Client: The target is phosphoribosylformylglycinamidine synthase subunit PurS from Nitrososphaerota: MSAAAAGLAEYDVTVTIENREGLADPEGETILRDLVLRSGRGGVRSVRTARILRIRVEAADARAAEADVERLCSELRLYNPLVSRASVRAEGAQ

The starting minibinder is: DEKVELVGANIDEAEIGGKRYWVFKFYFRAKKDGYEFDIEILFLFEADEEPTDEEIKRLLELAKKAADRLINQ

Structure prediction before any mutation:
Amino acid sequence: MSAAAAGLAEYDVTVTIENREGLADPEGETILRDLVLRSGRGGVRSVRTARILRIRVEAADARAAEADVERLCSELRLYNPLVSRASVRAEGAQ
Amino acid sequence: DEKVELVGANIDEAEIGGKRYWVFKFYFRAKKDGYEFDIEILFLFEADEEPTDEEIKRLLELAKKAADRLINQ
């Protein structure tokens, strides 16, 4: 209620976390090796992994929402920026 | 307290760069430090055949561990 009076709106923010280009996907490699060993199945050629986080926040605009969530990801250590990248996108909440 | 709950799963087929992929999505709801997150763990399998039931069960186990790790690091 006070957010609307202060000029804040709700945003649904999506964070897509994936491995940086050119780096291995160790989780994917482990999964592939594990499945081949357990099943004897030779038809799986690769496994890649990704993580998507979604959170609703209040902010003045979409860019402010994105900046707030970027800071939150860093503070909560939700990914390692040395090996992963995150793409952050805000949309107005319905 | 940080809790992670499985709320759904989905498998789709996709073609990317002429290669066939099976896309697994595992959906979780989680809390960390007072924040609520929806978490989606994706596995992309490059294979001609759909993963077996045994492989799917293993992927779910791994997805839950990944979601737990993401919240509890």

Consultant: All structures and outcomes here are computed predictions, untested by experiment.

Client: Is E40R with E49P a favourable change? Binder strand residue Glu40 contacts target Ile52 and salt-bridges target Arg54; Glu49, in a loop, grazes target Arg41.

Consultant: No, it is predicted to be unfavourable. Pro49 gains a backbone hydrogen bond to Arg41, but the Arg54 salt bridge disappears, as does binder Asp48's with target Arg45. Positive charge probably suits this arginine-rich edge poorly, though either swap could be responsible.

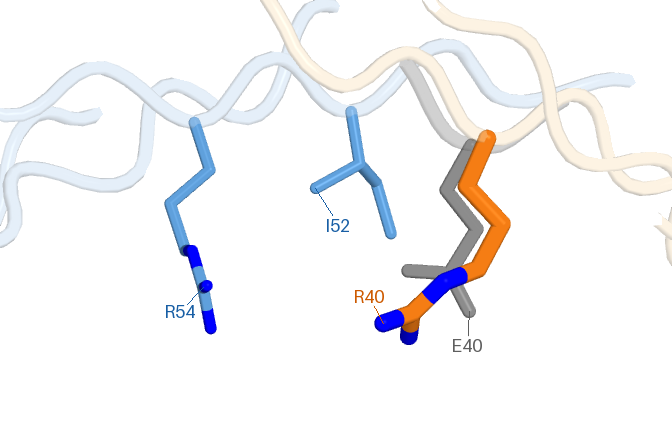
E40R beside Ile52 and Arg54, with the old side chain gray, the new one orange and target residues blue. Each close-up shows one of several predicted models, with close polar atoms joined by dashes; the description keeps to bonds found in a majority of the models.

Client: How is binding affected by F43L with D48Y? Strand residue Phe43 rests against target Ile31 and Thr49, and loop residue Asp48 pairs with target Arg45.

Consultant: Negatively, the predictions say. Leu43 misses Ile31, Tyr48 only brushes target Gly43, and both Asp48's and binder Glu46's salt bridges to Arg45 vanish. Lost packing and lost charge pairing may both matter.

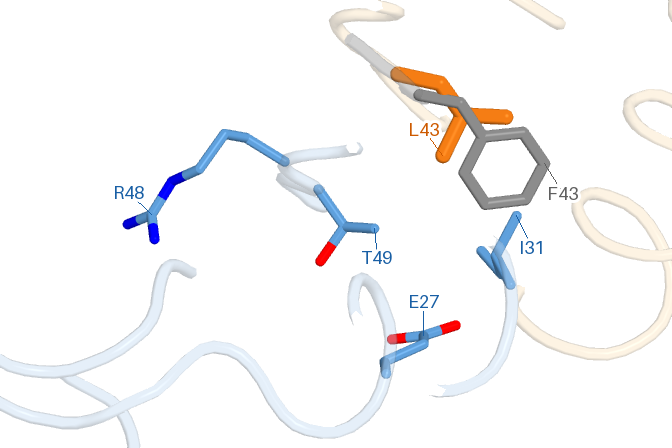
F43L with target Glu27, Ile31, Arg48 and Thr49.

Client: Explain what D38E does. Asp38, on the same strand, bonds backbone to backbone with target Arg54.

Consultant: It leaves predicted binding about unchanged. Glu38 gains a salt bridge to Arg54 while binder Glu40 loses its own, apparently an even trade.

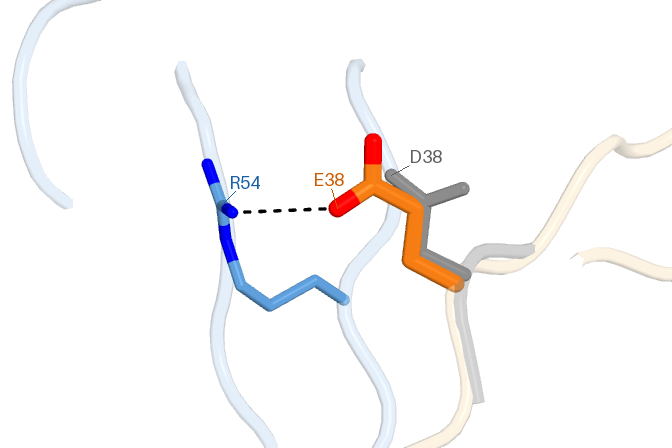
D38E beside target Arg54.

Client: Is E46L with P51A favourable? Strand residue Glu46 binds target Arg45 and Ser46 through both backbone and side chain; loop residue Pro51 skims target Arg41.

Consultant: No, the modelled effect is unfavourable. Leu46 keeps the backbone bonds but cannot make the salt bridge or side-chain hydrogen bond, a likely cost. Ala51 has no lasting contact and may contribute too.

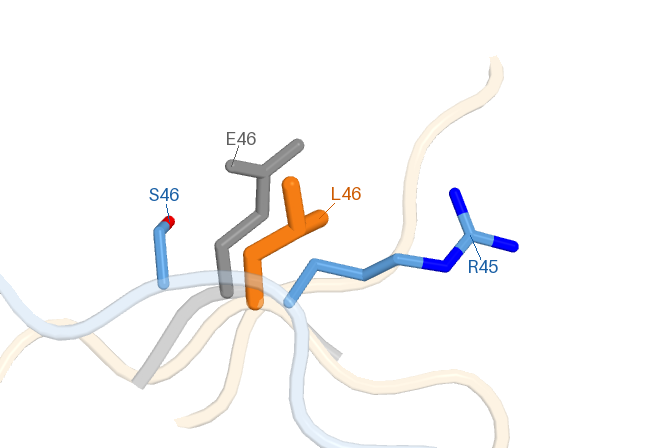
E46L with target Arg45 and Ser46.

Client: How does L62Y affect binding? Leu62, in the binder's helix, lies against target Ile31.

Consultant: Positively, by prediction, so this variant becomes the parent sequence, the basis for further swaps. Tyr62 keeps Ile31 and also packs against and hydrogen-bonds to target Asp34, which loses its salt bridge to binder Arg58. A ring tipped with a hydroxyl seems to suit this mixed hydrophobic and polar patch.

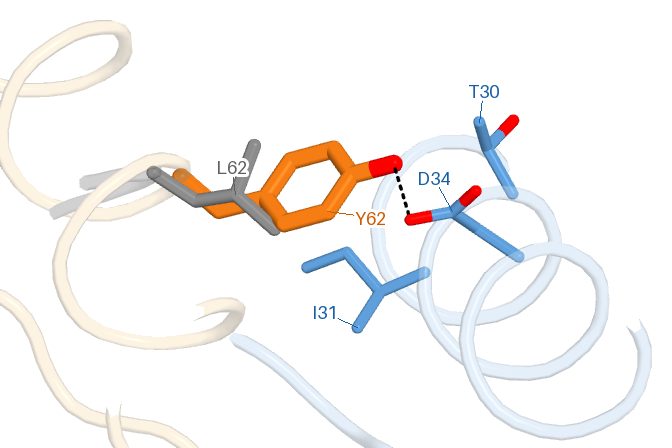
L62Y with target Thr30, Ile31 and Asp34.

Client: Explain what Y35M with E55I does. Strand residue Tyr35 touches target Ile55 and Leu72; helix residue Glu55 touches target Leu35.

Consultant: It greatly impairs predicted binding. Both replacements keep those partners, so the contacts don't explain the drop.

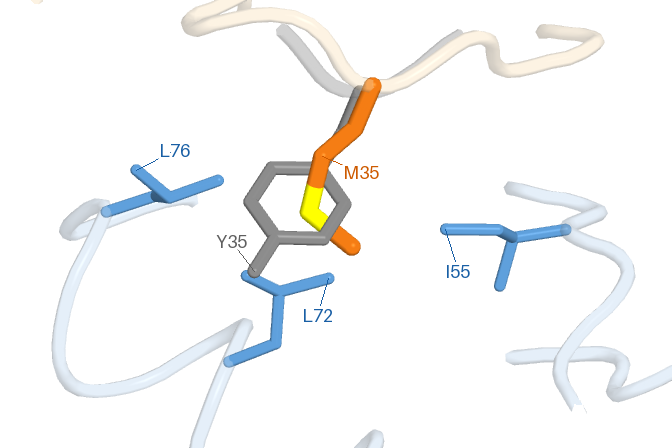
Y35M with target Ile55, Leu72 and Leu76.

Client: Is K32E with E40P favourable? Lys32, on a neighbouring strand, lies against target Leu76 and hydrogen-bonds to its backbone. Glu40 pairs with target Ile52's backbone and Arg54's charge.

Consultant: No, it is predicted to be highly unfavourable, and no reliable bound arrangement emerges. Proline lacks the backbone NH for strand pairing, and glutamate cannot donate lysine's side-chain hydrogen bond. Either could be to blame.

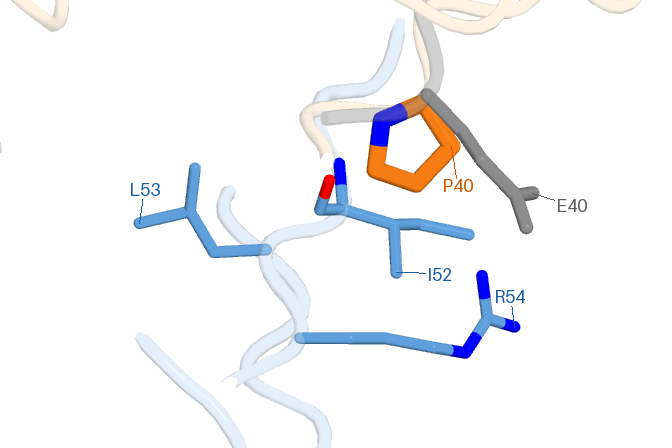
E40P overlaid on the parent sequence's pose, with target Ile52, Leu53 and Arg54.

Client: How is binding affected by F43A, at the ring touching target Ile31 and Thr49?

Consultant: Negatively, in the predictions. Ala43 loses Ile31 and only grazes target Arg48 and Thr49. Binder Leu59 picks up Ile31, but apparently cannot replace the ring. This lone swap suggests that position 43 needs bulk.

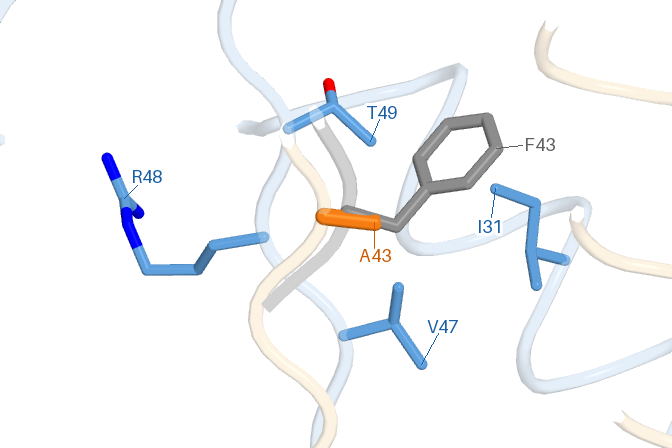
F43A with target Ile31, Val47, Arg48 and Thr49.

Client: Explain what L42F with L44I does. Both leucines pair along the target's strand, Leu42 packing against Ala50 and Ile52, and Leu44 against Arg48.

Consultant: It sharply impairs modelled binding. The backbone bonds persist and Phe42 keeps its partners, but Ile44 no longer packs against Arg48, and binder Glu46 loses a hydrogen bond to target Ser46. Isoleucine's early branching may fit poorly, or the ring may crowd its site.

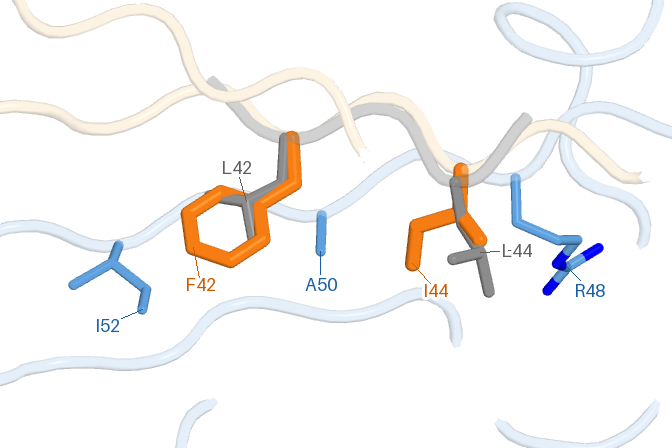
L42F and L44I with target Arg48, Ala50 and Ile52.

Client: Is D38L favourable, where Asp38 pairs with target Arg54's backbone?

Consultant: It is predicted to be neutral. Leu38 keeps that pairing and adds packing against Arg54, suggesting that the backbone matters more here than the side chain.

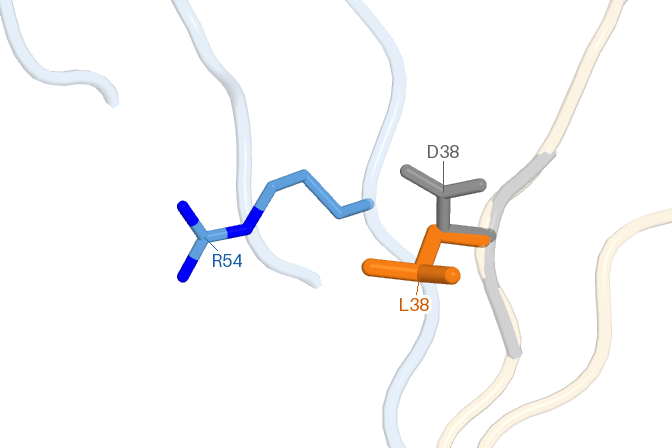
D38L beside target Arg54.

Client: How does A47V with L70H affect binding? Loop residue Ala47 touches target Val44; helix residue Leu70 contacts target Arg51 and Leu53.

Consultant: Very negatively, as computed. Val47 keeps Val44, while His70 adds target Ile17 and a hydrogen bond to target Leu78's backbone. The extra contacts don't explain the loss; a polar ring in hydrophobic surroundings, or a crowded loop, might.

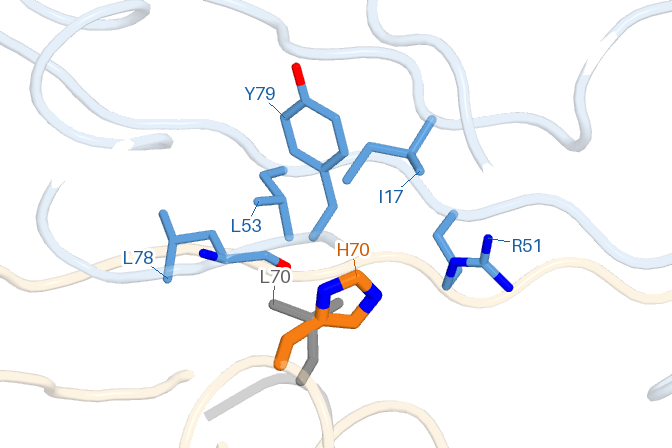
L70H with target Ile17, Arg51, Leu53, Leu78 and Tyr79.

Client: Explain what L44Y with F45L does. On the binder's strand, Leu44 contacts target Arg48, and Phe45 contacts target Leu35 and Val44.

Consultant: It enhances predicted binding, and both swaps join Tyr62 in the parent sequence. Tyr44 retains the backbone bonding and packing with Arg48; Leu45 trades Leu35 for target Val47. A flat ring may lie well along arginine, and leucine may fit the valines better, but neither swap can be credited alone.

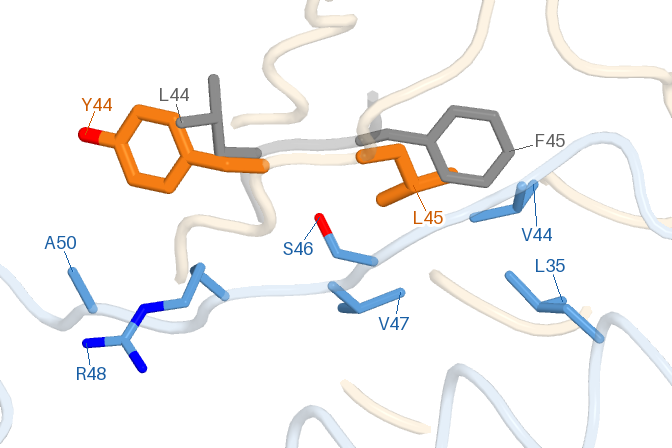
L44Y and F45L with target Leu35, Val44, Ser46, Val47, Arg48 and Ala50.

Client: Is D38E favourable in this parent sequence, where Asp38 still pairs with target Arg54's backbone?

Consultant: The prediction is neutral. Glu38 keeps the pairing, this time without a salt bridge.

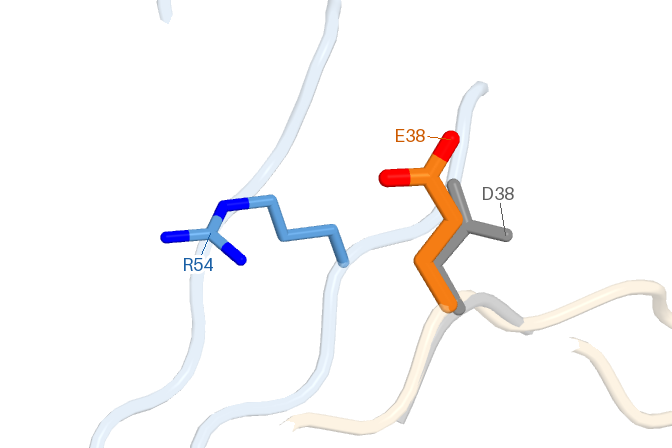
D38E next to target Arg54.

Client: How is binding affected by A47S, in the loop touching target Val44?

Consultant: It isn't, really, according to the predictions. Ser47 keeps Val44 and hydrogen-bonds to target Gly43's backbone, perhaps merely replacing a bond to water.

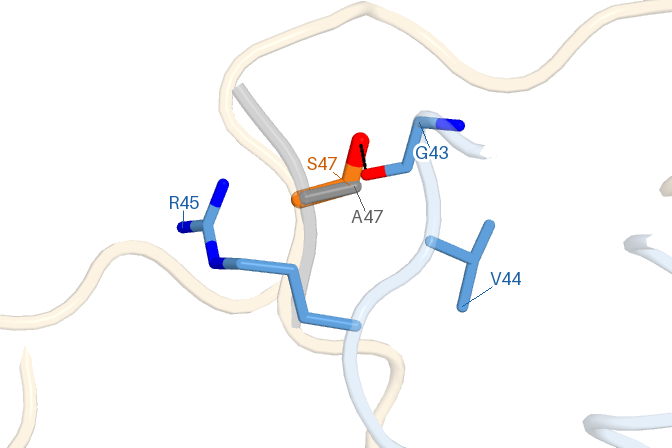
A47S with target Gly43, Val44 and Arg45.

Client: Explain what D38E and A47S do together, at those contacts with target Arg54 and Val44.

Consultant: They leave expected binding essentially unchanged. Each makes the contacts it makes alone, and binder Leu70 slips off target Leu78 at no evident cost.

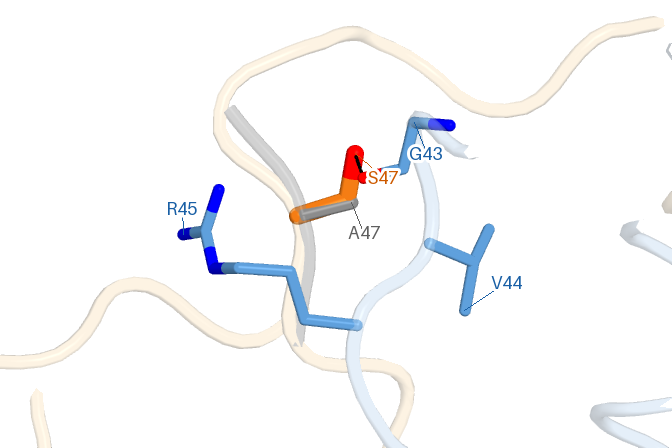
A47S in the paired variant, with target Gly43, Val44 and Arg45.

Client: Is Q73N favourable? Gln73 ends the binder and has no persistent target contact in the parent sequence.

Consultant: It is modelled as neutral. Asn73 hydrogen-bonds to target Arg77's backbone, but a chain end is probably too mobile to gain much.

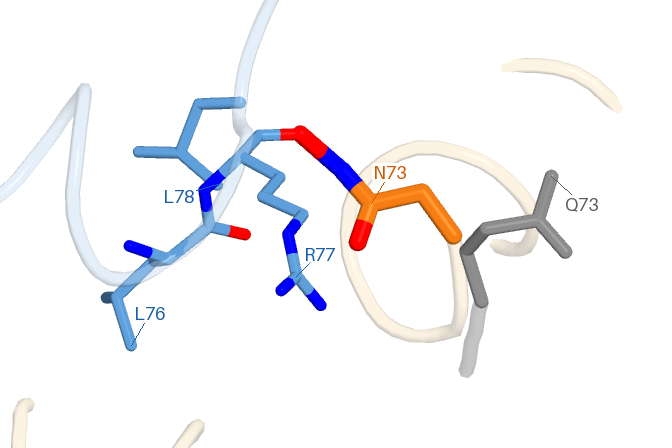
Q73N with target Leu76, Arg77 and Leu78.

Client: How does E46I with Y62I affect binding? Glu46 engages target Arg45 and Ser46; Tyr62 engages target Ile31 and Asp34.

Consultant: Very negatively, by prediction. Ile46 keeps the backbone bonds but loses the salt bridge and side-chain hydrogen bond, while Ile62 reaches only Ile31. Losing polar contacts at both sites is the likely cause.

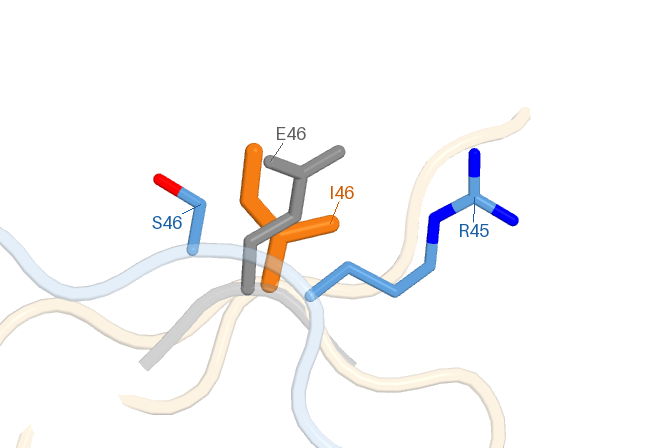
E46I with target Arg45 and Ser46.

Client: Which design comes out best overall?

Consultant: The one carrying L44Y, F45L and L62Y, predicted to bind far better than the start: DEKVELVGANIDEAEIGGKRYWVFKFYFRAKKDGYEFDIEILFYLEADEEPTDEEIKRLLEYAKKAADRLINQ

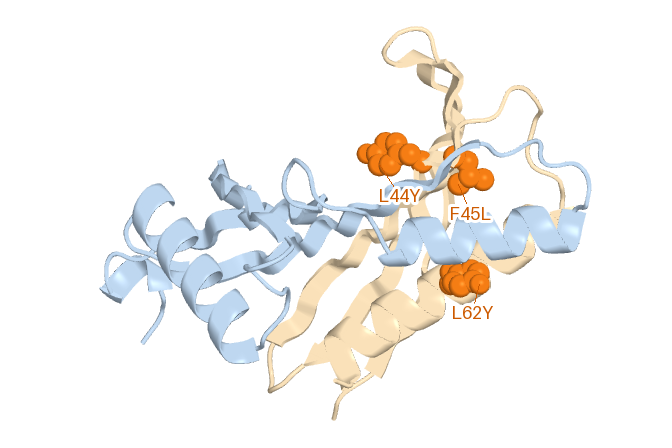
The final complex, target pale blue and binder pale orange, with side chains changed from the start as orange spheres.

Client: What does this target want from a binder?

Consultant: The predictions favour a strand, binder residues 38 to 46, paired with the target's strand from Arg54 to Arg45. They favour acidic Glu40, Glu46 and Asp48 facing those arginines, and Tyr44 with Leu45 against target Arg48, Val44 and Val47. Bulky Phe43 and Tyr62 cover target Ile31, with the tyrosine also bonding to Asp34. Binder Tyr35, Phe37 and Leu70 cover the hydrophobic patch around target Leu53, Ile55, Leu72 and Leu78, though their individual worth is unresolved.

Positions 38, 47 and 73 tolerate the lone swaps tried, but their extra contacts bring no predicted gain. The predictions argue against shrinking Phe43 and, less directly because those swaps come in pairs, against proline in the pairing strand, removing the acids that face arginines, or histidine at 70.